# Edits to a minibinder against a GntR family regulator

The target was a bacterial transcriptional regulator of the GntR family.

Target sequence: MINFDEEIPIYLQIMDFIKKEVVKGKLKGGDKLPSVRELAEMLKVNPNTVQKAYQELEREGITYTLRGIGSFVTQDGKKIEELKKKMAEDVLERFCKDMRDLGFSDEDIIALLQGYLKEVK

Starting binder sequence: GRAAMEADLRRRLERVFREAKAAGAEPLDIYRASVREARAVARAHGLSQEDVAEAFERIMRELTDEYSDYFPPGADQ

Backbone model:
């Protein structure tokens, strides 16, 4: 399911996977997440690691927990839109930094991207 | 407005929990019935599900805490 990178804390990678499933619409608002035990068994990780990931997702407002029932994806579409925007901004920041490090101007970056998107469609 | 929607939602969700306790309903069925009620509240007030989401999630947390002894999680035996 997830190929873990040894350089990154596992709980952050679990959070990232879930966030991507949410912004892609594979996990919809109101959907129930697997229990901590279920996900830990599926991923072959310590349940405490999954618990930490779920606590952080809830702190960020991506999920909510109902005692005795489970953890669920928020139904607040504004929070999901904000998450998607933040994730896209992070990708853009990294992309632009790398392109500038290679010596491209802003105008060059725009032209190259436009050409790439037209060709790859 | 918003206050009327929230009062309506609370009444309907309280009814779901009371009826579920009396019927011995499973926790996930209670959640699903609650989502259906929230959807009905949104329609009744000319709102989207997104518009009621914050109130729904907050009221659900309150109710599950109030009824926590009704269906203790993970009780073995």
């Amino acid at each position: 399911m997830i190929n873990f990178d040894e350089e990154i804390p596992i709980y952050l990678q679990i959070m990232d996977f879930i966030k991507k499933e949410v912004v892609k619409g594979k996990l919809k608002g109101g959907d129930k997440l697997p229990s901590v035990r279920e996900l830990a068994e599926m991923l072959k990780v310590n349940p405490n690691t999954v618990q930490k990931a779920y606590q952080e997702l809830e702190r960020e407002g991506i999920t909510y927990t109902l005692r005795g029932i489970g953890s669920f994806v928020t139904q607040d579409g504004k929070k999901i839109e904000e998450l998607k925007k933040k994730m896209a901004e992070d990708v853009l920041e990294r992309f632009c930094k790398d392109m500038r490090d290679l010596g491209f101007s802003d105008e060059d970056i725009i032209a190259l991207l436009q050409g790439y998107l037209k060709e790859v469609k | 407005g918003r206050a009327a929607m929230e009062a309506d939602l609370r009444r309907r969700l309280e009814r779901v929990f009371r009826e579920a306790k009396a019927a011995g309903a499973e926790p996930l069925d209670i959640y699903r019935a609650s989502v259906r009620e929230a959807r009905a509240v949104a329609r009744a007030h000319g709102l989207s599900q997104e518009d009621v989401a914050e109130a729904f999630e907050r009221i659900m947390r309150e109710l599950t805490d109030e009824y926590s002894d009704y269906f203790p999680p993970g009780a073995d035996q």

All structures and effects on binding described here were computed, not measured.

## Variant 1: p.Leu28Met, p.Glu50Tyr and p.Phe71Asp

Combining p.Leu28Met, p.Glu50Tyr and p.Phe71Asp gave a poorer predicted binder than the starting design, which remained the parent. The binder sat differently on the target. In helix 2, Leu28 had rested on target Phe72, whereas Met28 met target Met1 and Leu27. In helix 3, residue 50 left target Asp76–Lys78 for Tyr64, Leu66 and Phe72, while loop residue 71 lost target Ile69. No single edit could be blamed.

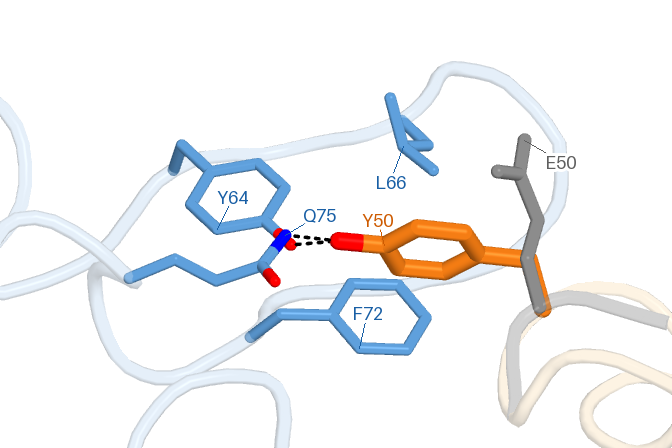
The p.Glu50Tyr site with the old binder laid onto the new pose, showing the old side chain in gray, the new in orange, and target Tyr64, Leu66 and Phe72 in blue. The close-ups each come from a single predicted structure, whose polar contacts are dashed; the text follows the consensus of the predictions, so the two can differ.

## Variant 2: p.Tyr31Gln, p.Glu50Arg and p.Phe71Gln

With p.Tyr31Gln, p.Glu50Arg and p.Phe71Gln, predicted affinity decreased, and the parent stayed. The variant could not be placed reliably, so its contacts were unknown. In the parent, Tyr31 of helix 2 had hydrogen-bonded to target Gly30 and Tyr64 and lain against Leu66, Ile69 and Phe72. Removing this ring and that of binder Phe71 may have uncovered nonpolar surface, though binder Arg50 could also have contributed.

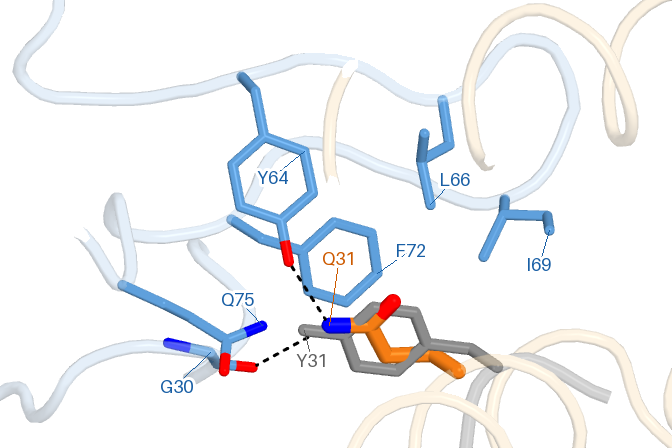
The p.Tyr31Gln site with target Gly30, Tyr64, Leu66, Ile69 and Phe72.

## Variant 3: p.Glu50Ser

The single edit p.Glu50Ser improved the modelled interface, and this variant became the parent. Binder Glu50 had hydrogen-bonded to the backbone of target Gly77 and Lys78, but held its negative charge near target Asp76. Ser50 kept the bond to Gly77 and formed one with Asp76 itself. A small, neutral hydroxyl probably turned a repelling neighbour into a partner.

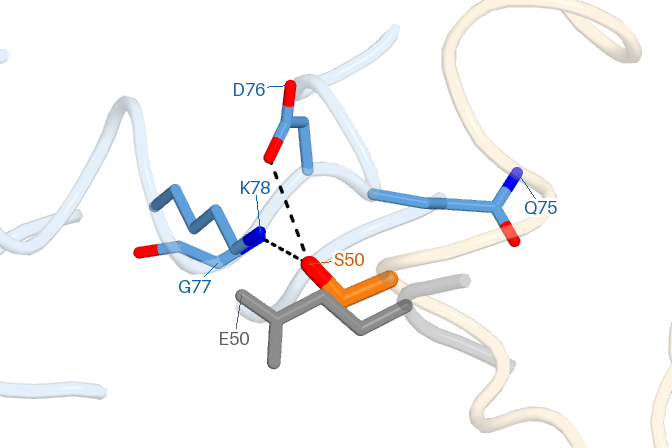
The p.Glu50Ser site with target Asp76, Gly77 and Lys78.

## Variant 4: p.Glu57Val, p.Thr64Ile and p.Phe71Tyr

Together, p.Glu57Val, p.Thr64Ile and p.Phe71Tyr increased predicted affinity, and all were carried forward. In helix 3, Val57 stayed against target Tyr64 but gave up the glutamate's hydrogen bonds to target Thr74 and Gln75. Binder Thr64 had only grazed the target, whereas Ile64 settled against target Leu66 and Ile69. Binder Tyr71 kept target Ile69 but lost Arg67 and Gly68. Better nonpolar packing may have outweighed the losses, although the edits were not separated.

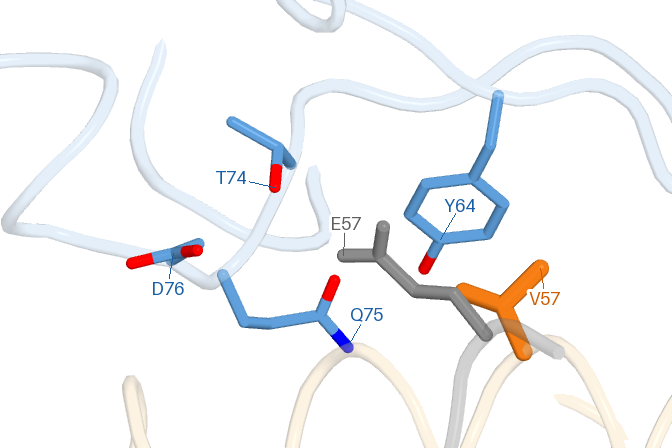
The p.Glu57Val site with target Tyr64, Thr74 and Gln75.

## Variant 5: p.Leu28Ile, p.Tyr71Ile and p.Asp76Leu

The variant carrying p.Leu28Ile, p.Tyr71Ile and p.Asp76Leu scored far below the parent and was dropped. No dependable binding arrangement emerged. Binder Leu28 had contacted target Lys32 and Phe72, binder Tyr71 had covered target Ile69, and the binder's own Asp76, in a loop, had lacked a consistent partner. Isoleucine branches close to the backbone and may have fitted poorly despite being hydrophobic.

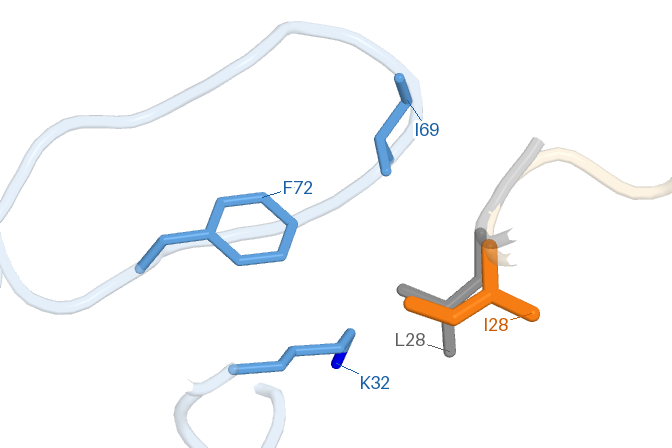
The p.Leu28Ile site with target Lys32, Ile69 and Phe72, the variant laid onto the parent's pose.

## Variant 6: p.Tyr31His

With p.Tyr31His, the modelled interaction got stronger, giving a new parent. Binder His31 kept the hydrogen bond to target Tyr64 and lay against Gly30 and Phe72, but lacked the tyrosine's bond to the Gly30 backbone and its contacts with Leu66 and Ile69. Elsewhere, binder Pro27, Val35 and Phe56 gained contacts with target Ile69, Gln75 and Tyr64, respectively. The smaller ring may have let its neighbours settle closer.

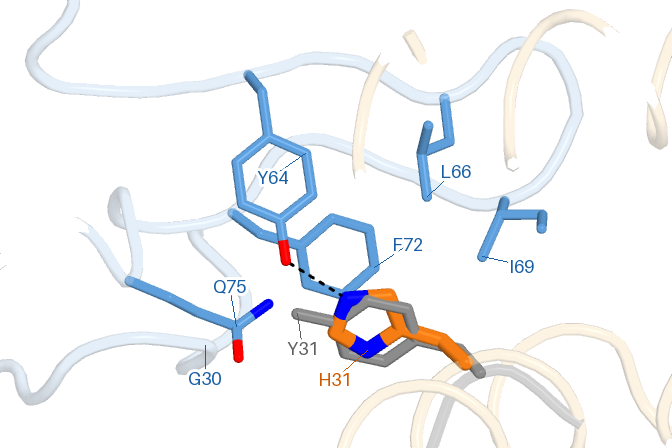
The p.Tyr31His site with target Gly30, Tyr64 and Phe72.

## Variant 7: p.Pro27Met

The helix 2 edit p.Pro27Met produced a poorer predicted binder and was not kept. Both side chains rested on target Ile69, so the contacts did not explain the difference. Proline restricts the backbone, and that rigidity may have been useful here.

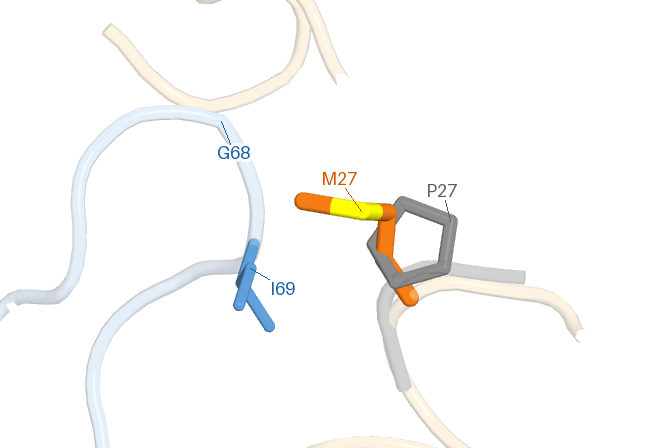
The p.Pro27Met site with target Gly68 and Ile69.

## Variant 8: p.Phe56Tyr

After p.Phe56Tyr in helix 3, the modelled interface deteriorated, so the parent was retained. Either ring contacted target Tyr64 and Gln75, and the variant even added contacts elsewhere, with target Leu66 and Arg67. These gave no clear cause. One possibility was that the added hydroxyl lost access to water without finding a hydrogen-bond partner.

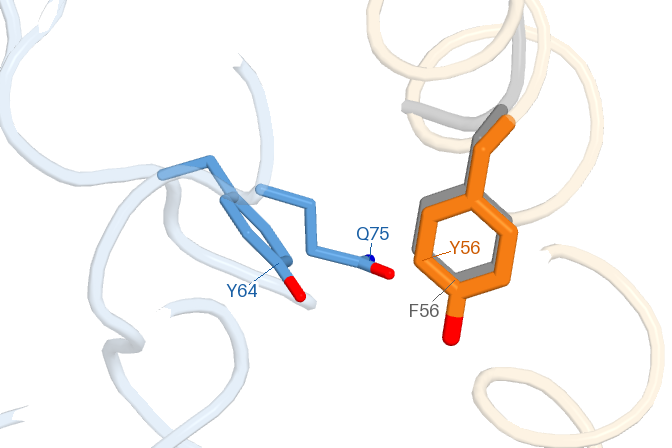
The p.Phe56Tyr site with target Tyr64 and Gln75.

## Variant 9: p.Arg18Glu, p.Tyr71Phe and p.Asp76Trp

The edits p.Arg18Glu, p.Tyr71Phe and p.Asp76Trp left predicted affinity about the same, and the parent stayed. Residue 18, in binder helix 1, made no lasting target contact with either charge. Binder Phe71 kept target Ile69 and added Gly68, which binder Trp76 only brushed, much as the aspartate had brushed target Ser35. The result was consistent with a conservative swap accompanied by peripheral changes.

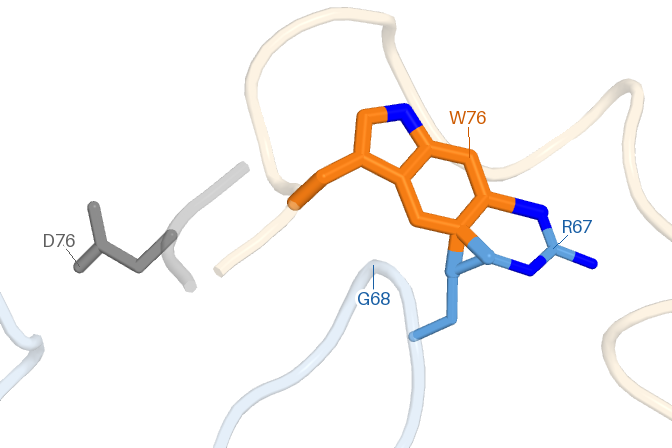
The p.Asp76Trp site with target Arg67 and Gly68, the old binder laid onto the new pose.

## Variant 10: p.Ser50Trp

Introducing p.Ser50Trp made the modelled interaction much weaker, and serine was kept. Binder Ser50 had hydrogen-bonded to target Asp76 and the backbone of Gly77 and Lys78. Trp50 merely leaned on that aspartate. The bulky ring apparently could not replace a small hydroxyl at this polar spot, where a target loop entered a helix.

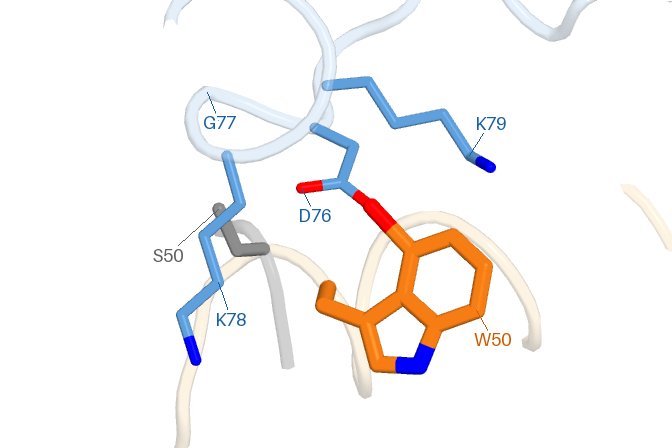
The p.Ser50Trp site with target Asp76, Gly77 and Lys78.

## Variant 11: p.Phe56His, p.Arg61Tyr and p.Asp76Lys

The combination of p.Phe56His, p.Arg61Tyr and p.Asp76Lys scored below the parent and was set aside. Binder His56 traded packing against target Tyr64 and Gln75 for a hydrogen bond to Gln75, while binder Gln49 lost its own bond to that residue. In helix 3, Tyr61 kept the bond to the target Thr65 backbone and reached Leu66, but lost arginine's salt bridge to target Glu58. Binder Lys76 found no regular partner. Either the lost packing or the lost charge pair could have mattered.

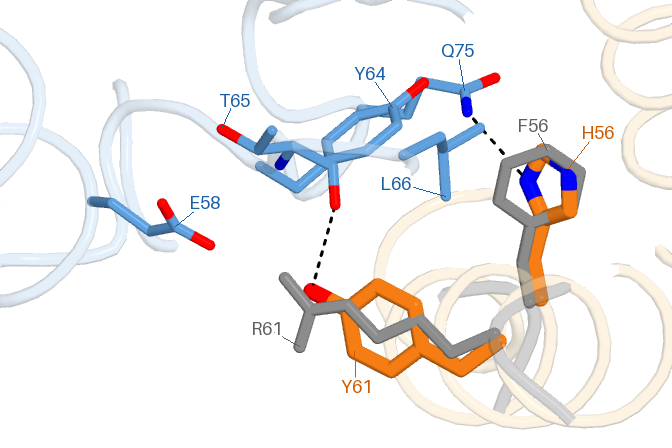
The p.Arg61Tyr and p.Phe56His sites with target Glu58, Tyr64, Thr65, Leu66 and Gln75.

## Variant 12: p.Pro27Phe and p.His31Tyr

Pairing p.Pro27Phe with p.His31Tyr gave a far poorer predicted binder, and neither edit was kept. Its position on the target was uncertain. In the parent, Pro27 had touched target Ile69, and His31 had engaged target Gly30, Tyr64 and Phe72. Restoring tyrosine undid an earlier gain, but variant 4 had docked with Tyr31 and differed only at position 27, suggesting that binder Phe27 disrupted the fit.

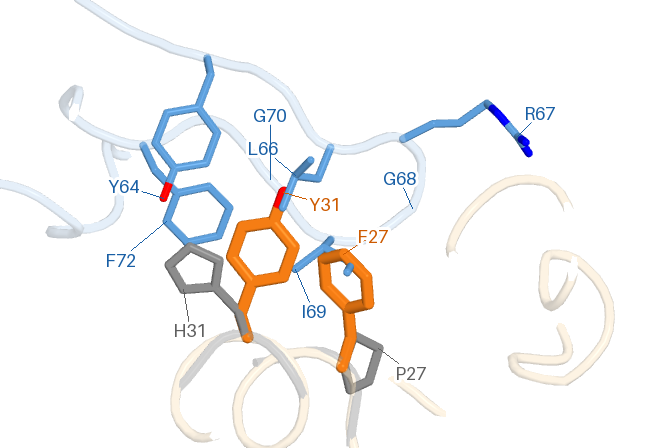
The p.His31Tyr and p.Pro27Phe sites with target Tyr64, Ile69 and Phe72, the variant laid onto the parent's pose.

## Variant 13: p.Val35Ile, p.Phe56Leu and p.Ala75Leu

With p.Val35Ile, p.Phe56Leu and p.Ala75Leu, predicted affinity decreased, leaving the parent in place. Binder Ile35 contacted target Gln75 as valine had. Binder Leu56 lost target Tyr64 and scarcely reached Gln75, which also lost its hydrogen bond from binder Gln49. In the binder loop, Leu75 skimmed target Gly68, where alanine had made no lasting contact. Loss of the aromatic ring was a plausible cause, but was not tested alone.

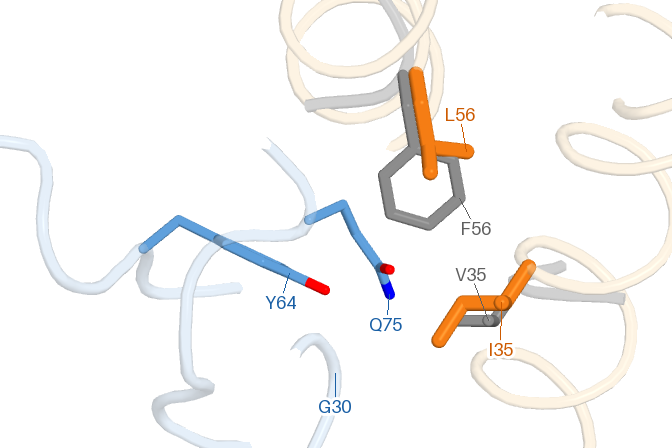
The p.Val35Ile and p.Phe56Leu sites with target Gly30, Tyr64 and Gln75.

## Variant 14: p.Arg61Asn

On its own, p.Arg61Asn weakened the modelled interaction and was not carried forward. Binder Asn61 kept the hydrogen bond to the target Thr65 backbone, added bonds to Arg67, and nestled against Leu66 and Arg67. However, the salt bridge to target Glu58 disappeared. The long, positive arginine was probably worth more than the new neutral contacts.

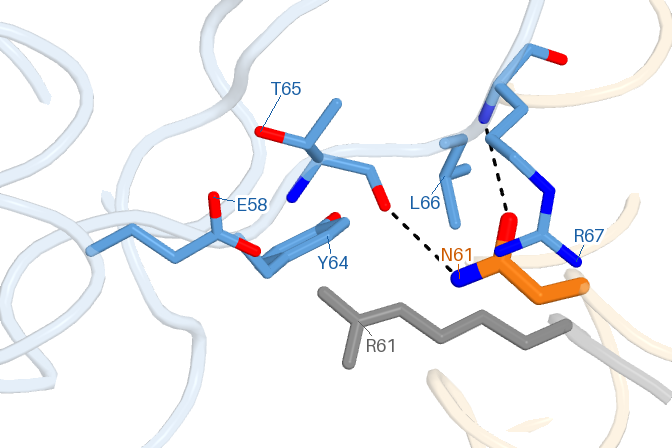
The p.Arg61Asn site with target Glu58, Thr65, Leu66 and Arg67.

## Variant 15: p.Ala38Ser and p.Tyr71Phe

The pair p.Ala38Ser and p.Tyr71Phe yielded a better predicted binder, which became the parent. In helix 2, Ala38 had lacked a stable target contact, whereas Ser38 hydrogen-bonded to target Gln75. Binder Phe71 kept target Ile69, added Gly68 and bonded through its backbone to Arg67. The same phenylalanine edit had appeared in variant 9 with no net gain, hinting at a role for serine, but neither variant isolated an edit.

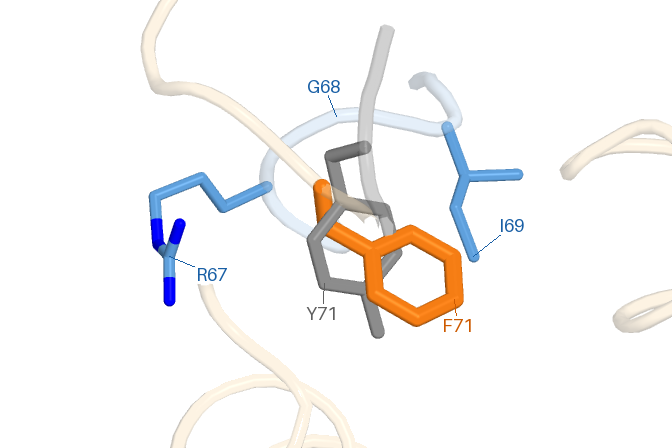
The p.Tyr71Phe site with target Arg67, Gly68 and Ile69.

## Variant 16: p.Arg61Val and p.Phe71Gly

With p.Arg61Val and p.Phe71Gly, the modelled interface deteriorated sharply, and the parent stood. Binder Val61 lost the links to target Glu58 and Thr65 and made only glancing contact with Leu66. Binder Gly71 let go of target Arg67, Gly68 and Ile69. Removing a charged anchor and an aromatic one together probably accounted for the size of the drop.

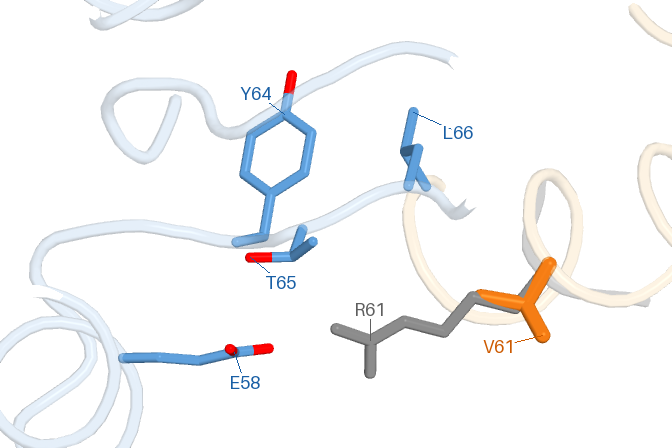
The p.Arg61Val site with target Glu58, Thr65 and Leu66.

## The final design

Variant 15 was the best overall, a far better predicted binder than the start, with a confidently modelled interface. It carried p.Tyr31His, p.Ala38Ser, p.Glu50Ser, p.Glu57Val and p.Thr64Ile, with position 71 back at phenylalanine.

Final binder sequence: GRAAMEADLRRRLERVFREAKAAGAEPLDIHRASVRESRAVARAHGLSQSDVAEAFVRIMRELIDEYSDYFPPGADQ

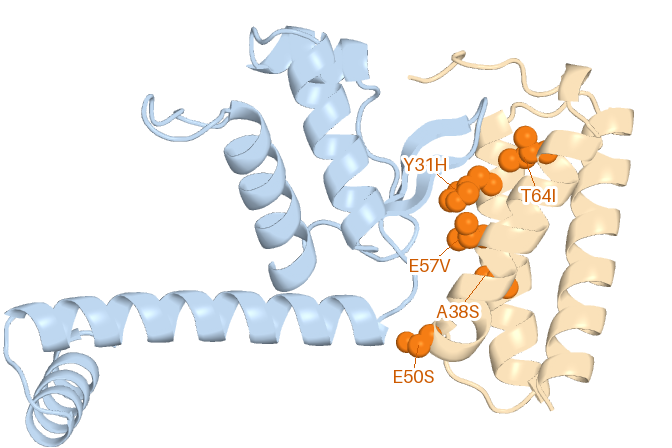
The whole final complex, with the target in pale blue, the binder in pale orange and side chains that differ from the start as orange spheres.

## What this target wants from a binder

The predictions favored nonpolar cover for target Tyr64, Leu66, Ile69 and Phe72, supplied by binder Pro27, Leu28, Phe56, Val57, Met60, Ile64 and an aromatic ring at 71. At binder position 31, they preferred histidine to the larger tyrosine as a partner for target Tyr64.

Around that patch, they favored matched polar groups: a small hydroxyl at binder position 50 for target Asp76–Lys78, and arginine at 61 for target Glu58. In the final model, binder Ser38 and Gln49 also hydrogen-bonded to target Gln75, and binder Asp65 paired with target Arg67.

On the binder, the predictions argued against negative charge or bulk at 50, larger residues in place of Pro27, a hydroxyl on Phe56 and neutral replacements for Arg61. Other substitutions at 56 and nonaromatic residues at 71 also fared poorly, although these were only tried alongside other edits.